# Nanobody variants against a glycosyl hydrolase 108 family protein

The target is a glycosyl hydrolase 108 family protein from Oligoflexus: MKTFDEIIDFIIDNIEGGYANIPWDKGGETNMGISVRAHPELKGRIKDLTRDEAKEIYWDEYWLPADLPSYPEKARLVVFDGAIHHPRDNPLIVQEALNLIGFNVKKDGIVGPITKSALQRLQKKDQLRFVSAYCRMRHEFLRTRRDYPKARNSWDNRVYLTCAAS

The starting nanobody is: EVQLLESGGGEVQPGGSLRLSCAASGFTFSSYIMSWYRQAPGKQREWVSHIFTRGTAFYAESVKGRFTISRDNAKNTLYLQMSSLRAEDTAVYYCARVDAAGGRKTFVWGQGTLVTVKP

Computed backbone of the complex, before any changes:
Amino acid sequence: MKTFDEIIDFIIDNIEGGYANIPWDKGGETNMGISVRAHPELKGRIKDLTRDEAKEIYWDEYWLPADLPSYPEKARLVVFDGAIHHPRDNPLIVQEALNLIGFNVKKDGIVGPITKSALQRLQKKDQLRFVSAYCRMRHEFLRTRRDYPKARNSWDNRVYLTCAAS
Amino acid sequence: EVQLLESGGGEVQPGGSLRLSCAASGFTFSSYIMSWYRQAPGKQREWVSHIFTRGTAFYAESVKGRFTISRDNAKNTLYLQMSSLRAEDTAVYYCARVDAAGGRKTFVWGQGTLVTVKP
Repeated sequence: MKTFDEIIDFIIDNIEGGYANIPWDKGGETNMGISVRAHPELKGRIKDLTRDEAKEIYWDEYWLPADLPSYPEKARLVVFDGAIHHPRDNPLIVQEALNLIGFNVKKDGIVGPITKSALQRLQKKDQLRFVSAYCRMRHEFLRTRRDYPKARNSWDNRVYLTCAAS
Repeated sequence: EVQLLESGGGEVQPGGSLRLSCAASGFTFSSYIMSWYRQAPGKQREWVSHIFTRGTAFYAESVKGRFTISRDNAKNTLYLQMSSLRAEDTAVYYCARVDAAGGRKTFVWGQGTLVTVKP
């Protein structure tokens, strides 16, 4: 999987799923991983959100801002799923993964020119090592979160599925 | 410096039409989600429509079928074609650039243009 369309279709089909509405849930209605809480402008229409509309939201709000085209193709699925799930912490996880495999980037939580240069220098064999390191660091990060005990099944599943499909 | 300048507001009879424009400068227009919001007197600012970088548009239910958002990336201009206007459409209309970096949305706002639909 290397294109946005392939990757987002995998995430929608295997990770996010379809429409859900739990009336007492603070998260509100969701469809294909798009929530009313994150998109209050979709209140009352989220159930009717089309796949094409969801993919436009993911493209403009996640794929492009996280600069996924600058990542090696083998890493795009795991990094993109992290950018959706924990967007504020994902840059640090990327930096930790680079350093685990032998780079020396500053772990400042900002994917800037130095971090991008390291990603661009990944050779073909090192891309698999980066994916493995990213999935390890992501799992370690998730295990520290307050919500991990109650979200464990969902969060572990998305880490393992995205890692296995890379 | 980022600037958004709305125009095209005015008075119109119920059932009438107006076209709003928003001239954008100081940024790469084609790379951003653009939006219209409106604020009626005494009300909170409310969302009207978004247009995404690849042209997909979403509309508030209250305006769906009556308003059309569009963009001209060559002219750095956002448009809102309003038709079948109603009294409840009376508001100051704001152009907005939407920044969605890092999982948070922030906005850069224009100054607004007043639309008045007479009773």

All structures and binding effects described here are computed predictions, and none has been measured in a laboratory.

1. The first candidate changes the binder's arginine 54 to tryptophan, in CDR2, and is far inferior to the start by the score. Arg54 forms a salt bridge with target Glu56 and rests against target Trp59. With tryptophan, the binder cannot be placed reliably. Lost charge and added bulk are both plausible causes, and the start remains the running best.

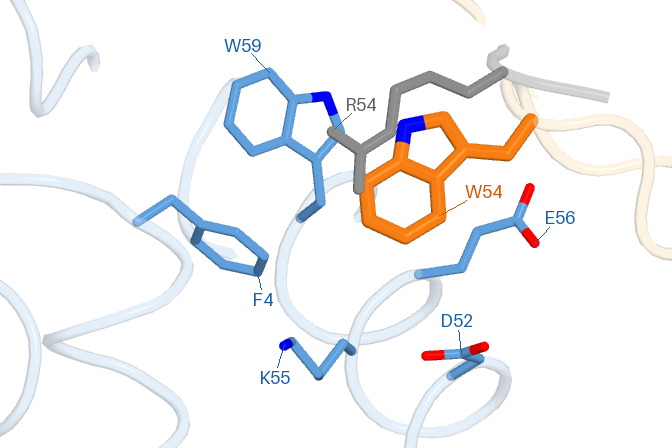
Arginine 54 to tryptophan near target Lys55, Glu56 and Trp59, with the old side chain gray, the new one orange and target residues blue. Throughout, dashed lines are the polar contacts of just the one model drawn; some don't hold up in repeat predictions, and the text doesn't count them.

2. Changing alanine 100 to glycine, in CDR3, brings a predicted loss. The alanine methyl group lies against target Glu61, whereas glycine holds no steady contact. Binder Ala101 and Gly102 pick up contacts with Glu61, but His50 leaves target Glu41 and Thr56 loses its hydrogen bond to target Glu56. A more flexible loop may shift how the whole binder sits.

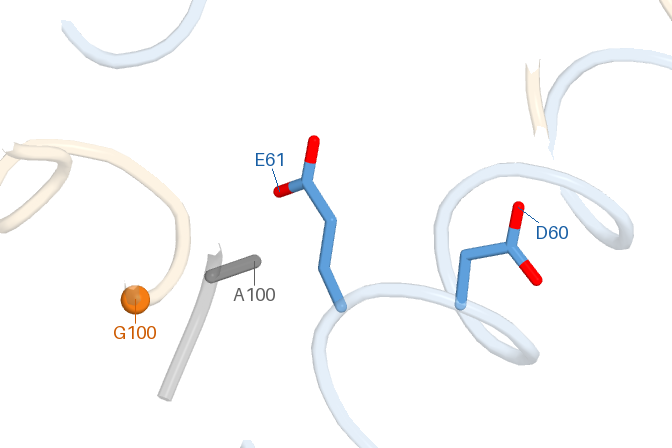
Alanine 100 to glycine, beside target Asp60 and Glu61.

3. The substitution of lysine 105 to threonine, also in CDR3, is predicted to be damaging. Lysine makes salt bridges with target Glu41 and Glu61, while the short, neutral threonine only grazes target Ala38. The hydrogen bond from binder Thr56 also disappears. This acidic patch appears to suit a long, positively charged side chain.

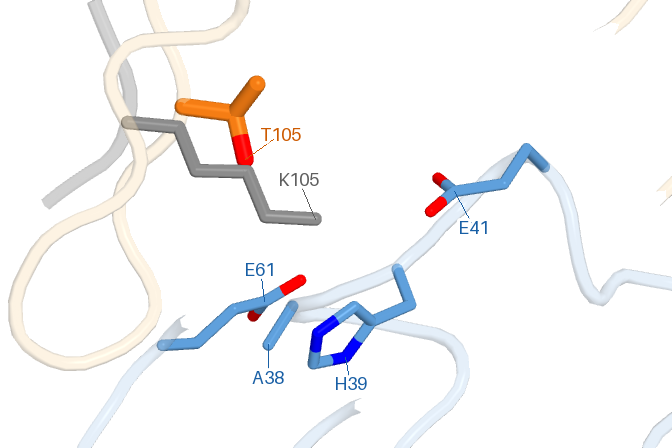
Lysine 105 to threonine, with target Ala38, His39, Glu41 and Glu61.

4. This candidate combines phenylalanine 58 to tyrosine in CDR2 with glycine 102 to lysine in CDR3, and it is inferior by the score. Phe58 sits against target Leu42, Leu49, Glu53 and Ile57, a largely hydrophobic surface, whereas Tyr58 merely brushes target Arg45 and Glu53. Lys102 gains a hydrogen bond to the backbone of target Gly109, but binder Arg54 loses its packing and salt bridge with target Glu56. The added hydroxyl may fit the oily surface poorly, though either substitution could be responsible.

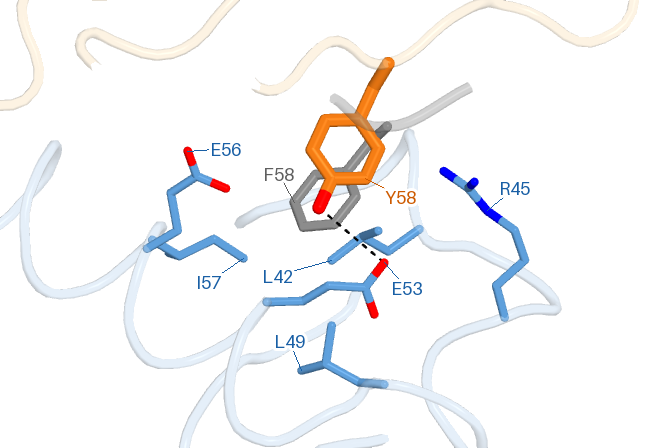
Phenylalanine 58 to tyrosine, among target Leu42, Arg45, Leu49, Glu53 and Ile57.

5. A large predicted loss follows from changing threonine 53 to histidine in CDR2. Thr53 fits against target Asp60 and hydrogen bonds to it through both backbone and side chain. The histidine variant has no dependable bound arrangement, which suggests that a ring cannot stand in for the small hydroxyl side chain at such close quarters.

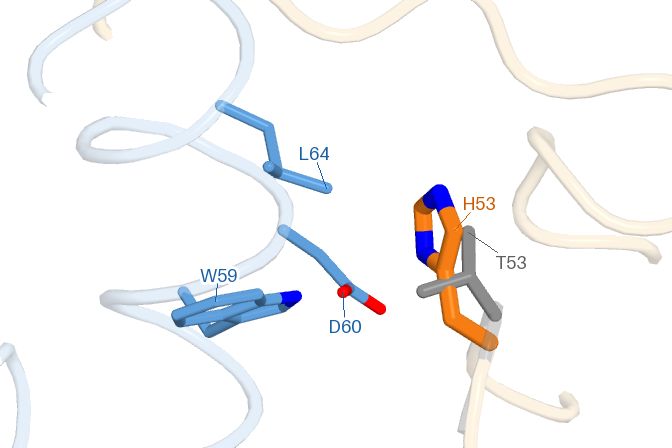
Threonine 53 to histidine, near target Trp59, Asp60 and Leu64.

6. Changing alanine 100 to arginine is predicted to be highly damaging. Arginine keeps alanine's packing against target Glu61 and adds a salt bridge and a hydrogen bond to that residue's backbone. These contacts look favorable and do not explain the result. The start is still the running best.

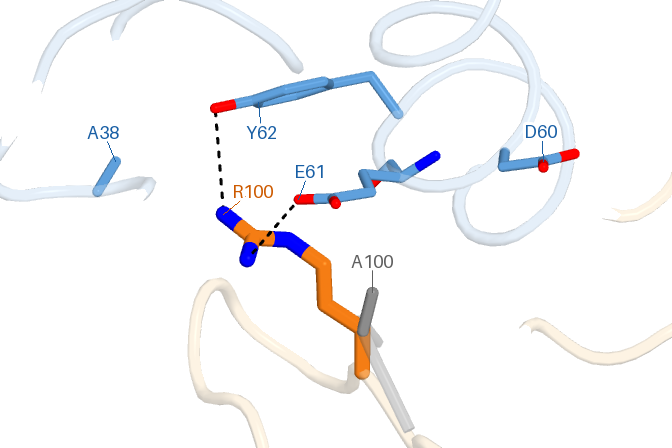
Alanine 100 to arginine, with target Ala38, Asp60, Glu61 and Tyr62.

7. The next candidate pairs threonine 56 to leucine in CDR2 with alanine 101 to phenylalanine in CDR3, and it is superior by the score. Leu56 gives up threonine's hydrogen bond to target Glu56 but lies against both Glu53 and Glu56. Where Ala101 only skims target Pro65, Phe101 covers Pro65, Ala66 and Pro87, nonpolar partners that suit an aromatic ring. Elsewhere, binder Lys64 moves away from the like charge of target Arg45, Phe58 loses target Glu53, and Lys105 loses its salt bridge to target Glu41. Broader packing probably outweighs these losses, although neither substitution can be credited alone. Both are carried forward in the new running best.

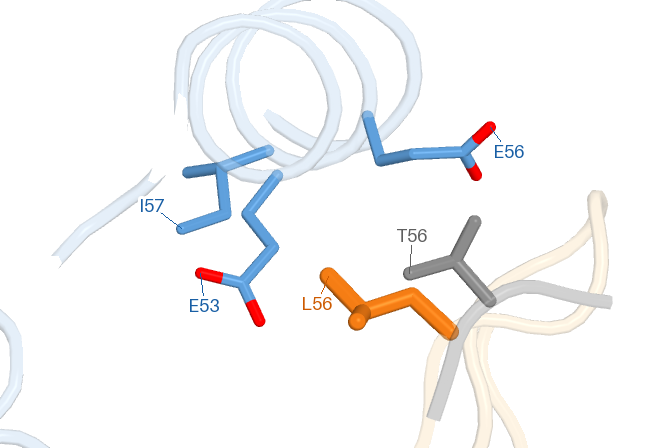
Threonine 56 to leucine, beside target Glu53, Glu56 and Ile57.

8. Together, phenylalanine 101 to asparagine and lysine 105 to asparagine give a predicted loss. The ring's packing against target Pro65, Ala66 and Pro87 gives way to a glancing contact with target Arg88. Lys105 touches the acidic patch only lightly in the running best, and Asn105 has no lasting partner. Binder Leu56 gains a backbone hydrogen bond to target Glu56, while Arg54 loses its salt bridge there. The missing ring and the missing charge may both contribute.

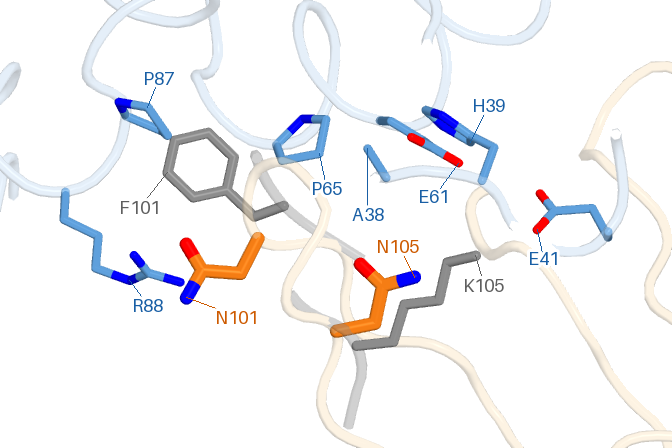
Phenylalanine 101 and lysine 105 each to asparagine, with target Glu41, Glu61, Pro65, Pro87 and Arg88.

9. Changing lysine 105 to arginine is predicted to be advantageous. In place of lysine's marginal contacts, arginine forms salt bridges with both target Glu41 and Glu61. The charge is unchanged, so the benefit probably comes from the longer reach and broad guanidinium group, which can span two carboxylates. Arg105 joins the running best.

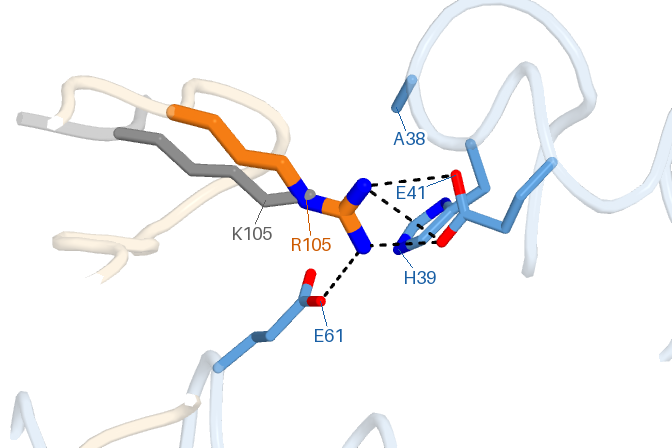
Lysine 105 to arginine, near target Ala38, His39, Glu41 and Glu61.

10. With alanine 100 to histidine and arginine 105 to tyrosine, the candidate is far inferior by the score. His100 keeps the contact with target Glu61, adds a hydrogen bond to it and reaches target Tyr62. Tyr105 touches and hydrogen bonds to target Glu41 and Glu61 but, being neutral, forms no salt bridges. Binder Phe101 also shifts from target Tyr62, Pro65 and Ala66 toward Arg88. The lost charge pairing and displaced ring are likely costs, though the two substitutions cannot be separated here.

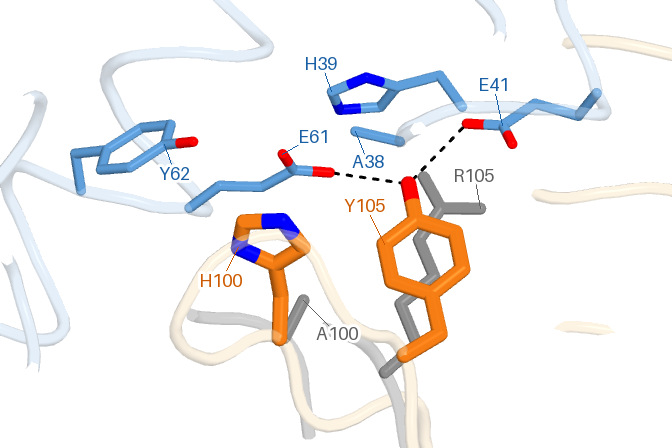
Arginine 105 to tyrosine and alanine 100 to histidine, with target Glu41, Glu61 and Tyr62.

11. Two CDR2 substitutions, histidine 50 to phenylalanine and leucine 56 to tyrosine, yield a predicted gain. His50 scarcely reaches target Glu41 in the running best, whereas Phe50 rests against it. Tyr56 retains leucine's partners, target Glu53 and Glu56. Nearby, binder Phe52 gains packing with target Glu56, and Phe58 with target Glu53 and Ile57, although Phe101 loses target Tyr62 and Ala66. The pair may seat CDR2 more snugly along the target helix, and both enter the running best.

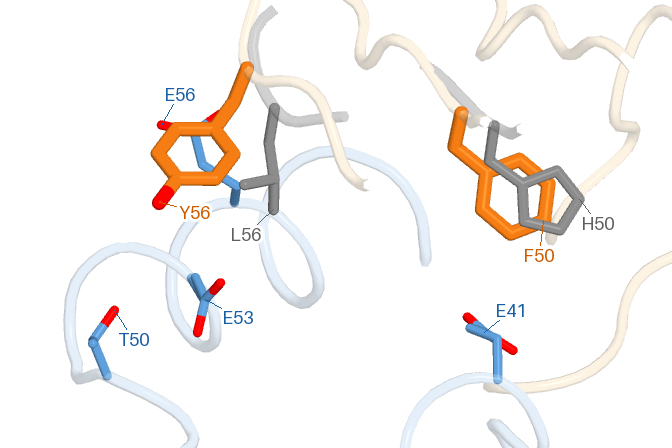
Leucine 56 to tyrosine and histidine 50 to phenylalanine, with target Glu41, Glu53 and Glu56.

12. Changing phenylalanine 52 to tyrosine in CDR2 and arginine 104 to isoleucine in CDR3 is predicted to be tolerated, leaving the score about level. Tyr52 keeps the ring's contacts with target Glu56, Ile57 and Asp60 and adds packing and a hydrogen bond with Glu61. Ile104 removes a like-charge pairing with target Arg88, along with most of the contact there. Binder Phe101 regains target Tyr62 and Ala66. These effects may be small or may cancel, and neither substitution is kept.

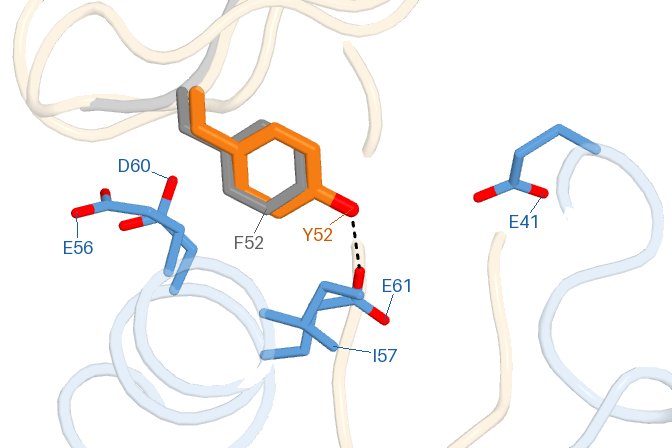
Phenylalanine 52 to tyrosine, among target Glu56, Ile57, Asp60 and Glu61.

13. The combination of tyrosine 56 to phenylalanine and arginine 105 to tyrosine produces a large predicted loss. Phe56 lies against target Glu53 and Glu56 just as tyrosine does. Tyr105 replaces the salt bridges to target Glu41 and Glu61 with hydrogen bonds, and binder Ile33 loses contact with Glu61. As in candidate 10, the missing positive charge is a likely cause, though neither candidate isolates it.

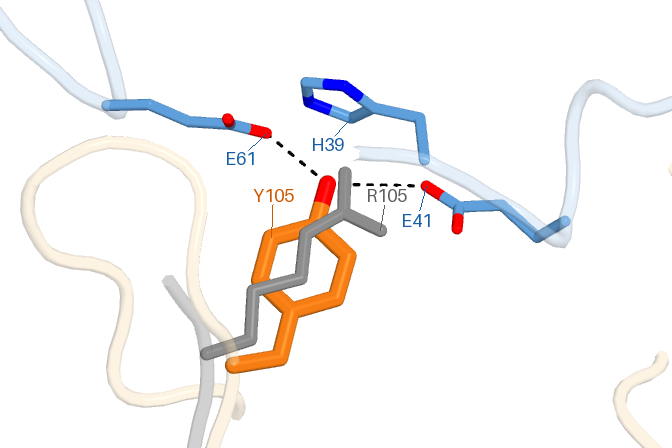
Arginine 105 to tyrosine, beside target His39, Glu41 and Glu61.

14. Arginine 54 to tryptophan, now with glycine 102 to phenylalanine, is predicted to be severely damaging. In the running best, Arg54 engages target Glu56 and Trp59, and Gly102 shares a backbone-to-backbone hydrogen bond with target Glu61. The variant has no trustworthy placement on the target. A ring at 102 might crowd this close approach, but Trp54 alone has a similar effect in candidate 1 and could account for the result.

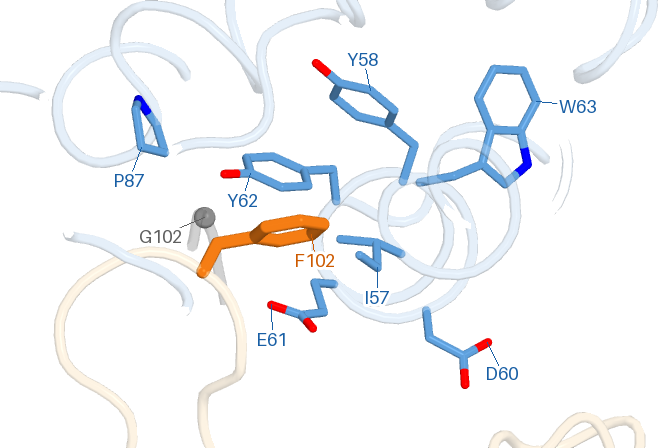
Glycine 102 to phenylalanine, laid onto the earlier design's pose near target Asp60, Glu61, Tyr62 and Pro87.

15. A candidate carrying arginine 54 to serine and arginine 104 to leucine is inferior by the score. Ser54 hydrogen bonds to target Glu56 but lacks arginine's salt bridge and its contact with target Trp59. Leu104 only grazes target Arg88, which Arg104 lies against, and binder Phe58 loses target Ile57. Since a similar substitution at 104 is tolerated in candidate 12, the shortened side chain at 54 is the likelier cause.

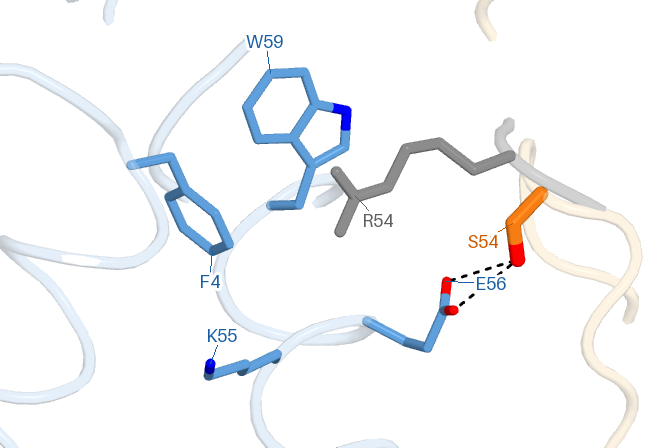
Arginine 54 to serine, with target Phe4, Lys55, Glu56 and Trp59.

16. In CDR3, glycine 103 to tyrosine and arginine 105 to aspartate bring a large predicted loss. Beforehand, the Gly103 backbone hydrogen bonds to target Tyr62, and Arg105 bridges target Glu41 and Glu61. Afterward, no reliable complex emerges. Aspartate would put a negative charge beside two glutamates, and tyrosine may crowd the loop, so either could be at fault.

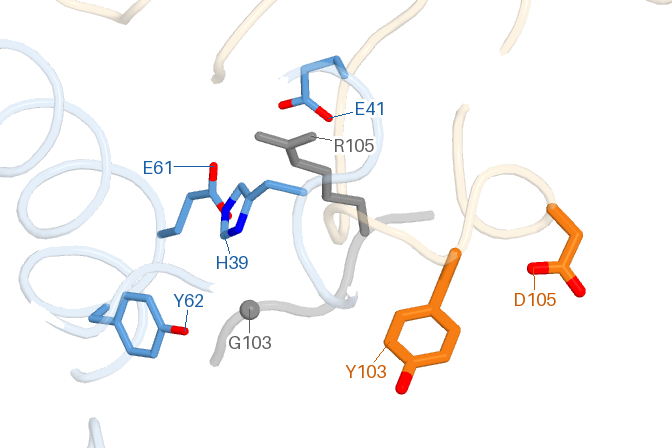
Arginine 105 to aspartate and glycine 103 to tyrosine, laid onto the earlier design's pose near target His39, Glu41, Glu61 and Tyr62.

The overall best is candidate 11, which is far superior to the start by the score. It carries histidine 50 to phenylalanine, threonine 56 to tyrosine, alanine 101 to phenylalanine and lysine 105 to arginine, and its interface is predicted with confidence.

Its sequence is: EVQLLESGGGEVQPGGSLRLSCAASGFTFSSYIMSWYRQAPGKQREWVSFIFTRGYAFYAESVKGRFTISRDNAKNTLYLQMSSLRAEDTAVYYCARVDAFGGRRTFVWGQGTLVTVKP

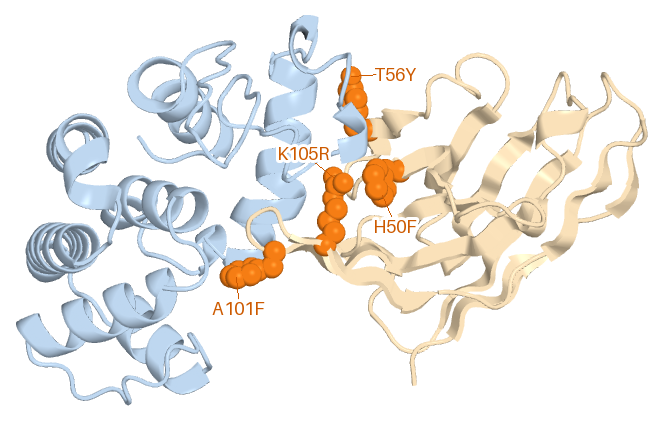
The whole final complex, with the target pale blue, the binder pale orange and the side chains that differ from the start as orange spheres.

The predictions favor a binder that covers the target's acidic helical face, from Glu53 to Glu61, with aromatic rings and well-placed positive charges. In CDR2, they favor a small hydrogen-bonding Thr53 at target Asp60 and Arg54 at target Glu56 and Trp59. Rings at binder positions 50, 52, 56 and 58 supply the surrounding packing. In CDR3, they favor Arg105 between target Glu41 and Glu61, Phe101 against target Pro65 and Pro87, and alanine at 100. Glycines at 102 and 103 provide backbone hydrogen bonds, while position 104 appears more permissive.

The predictions argue against removing or reversing the charge at binder position 105, replacing Arg54 with a neutral residue, or putting a ring at 53. Position 100 fares worse with both smaller and larger residues. Bulky side chains at 102 and 103 and a hydroxyl at 58 are also suspect, though each appears only alongside another substitution.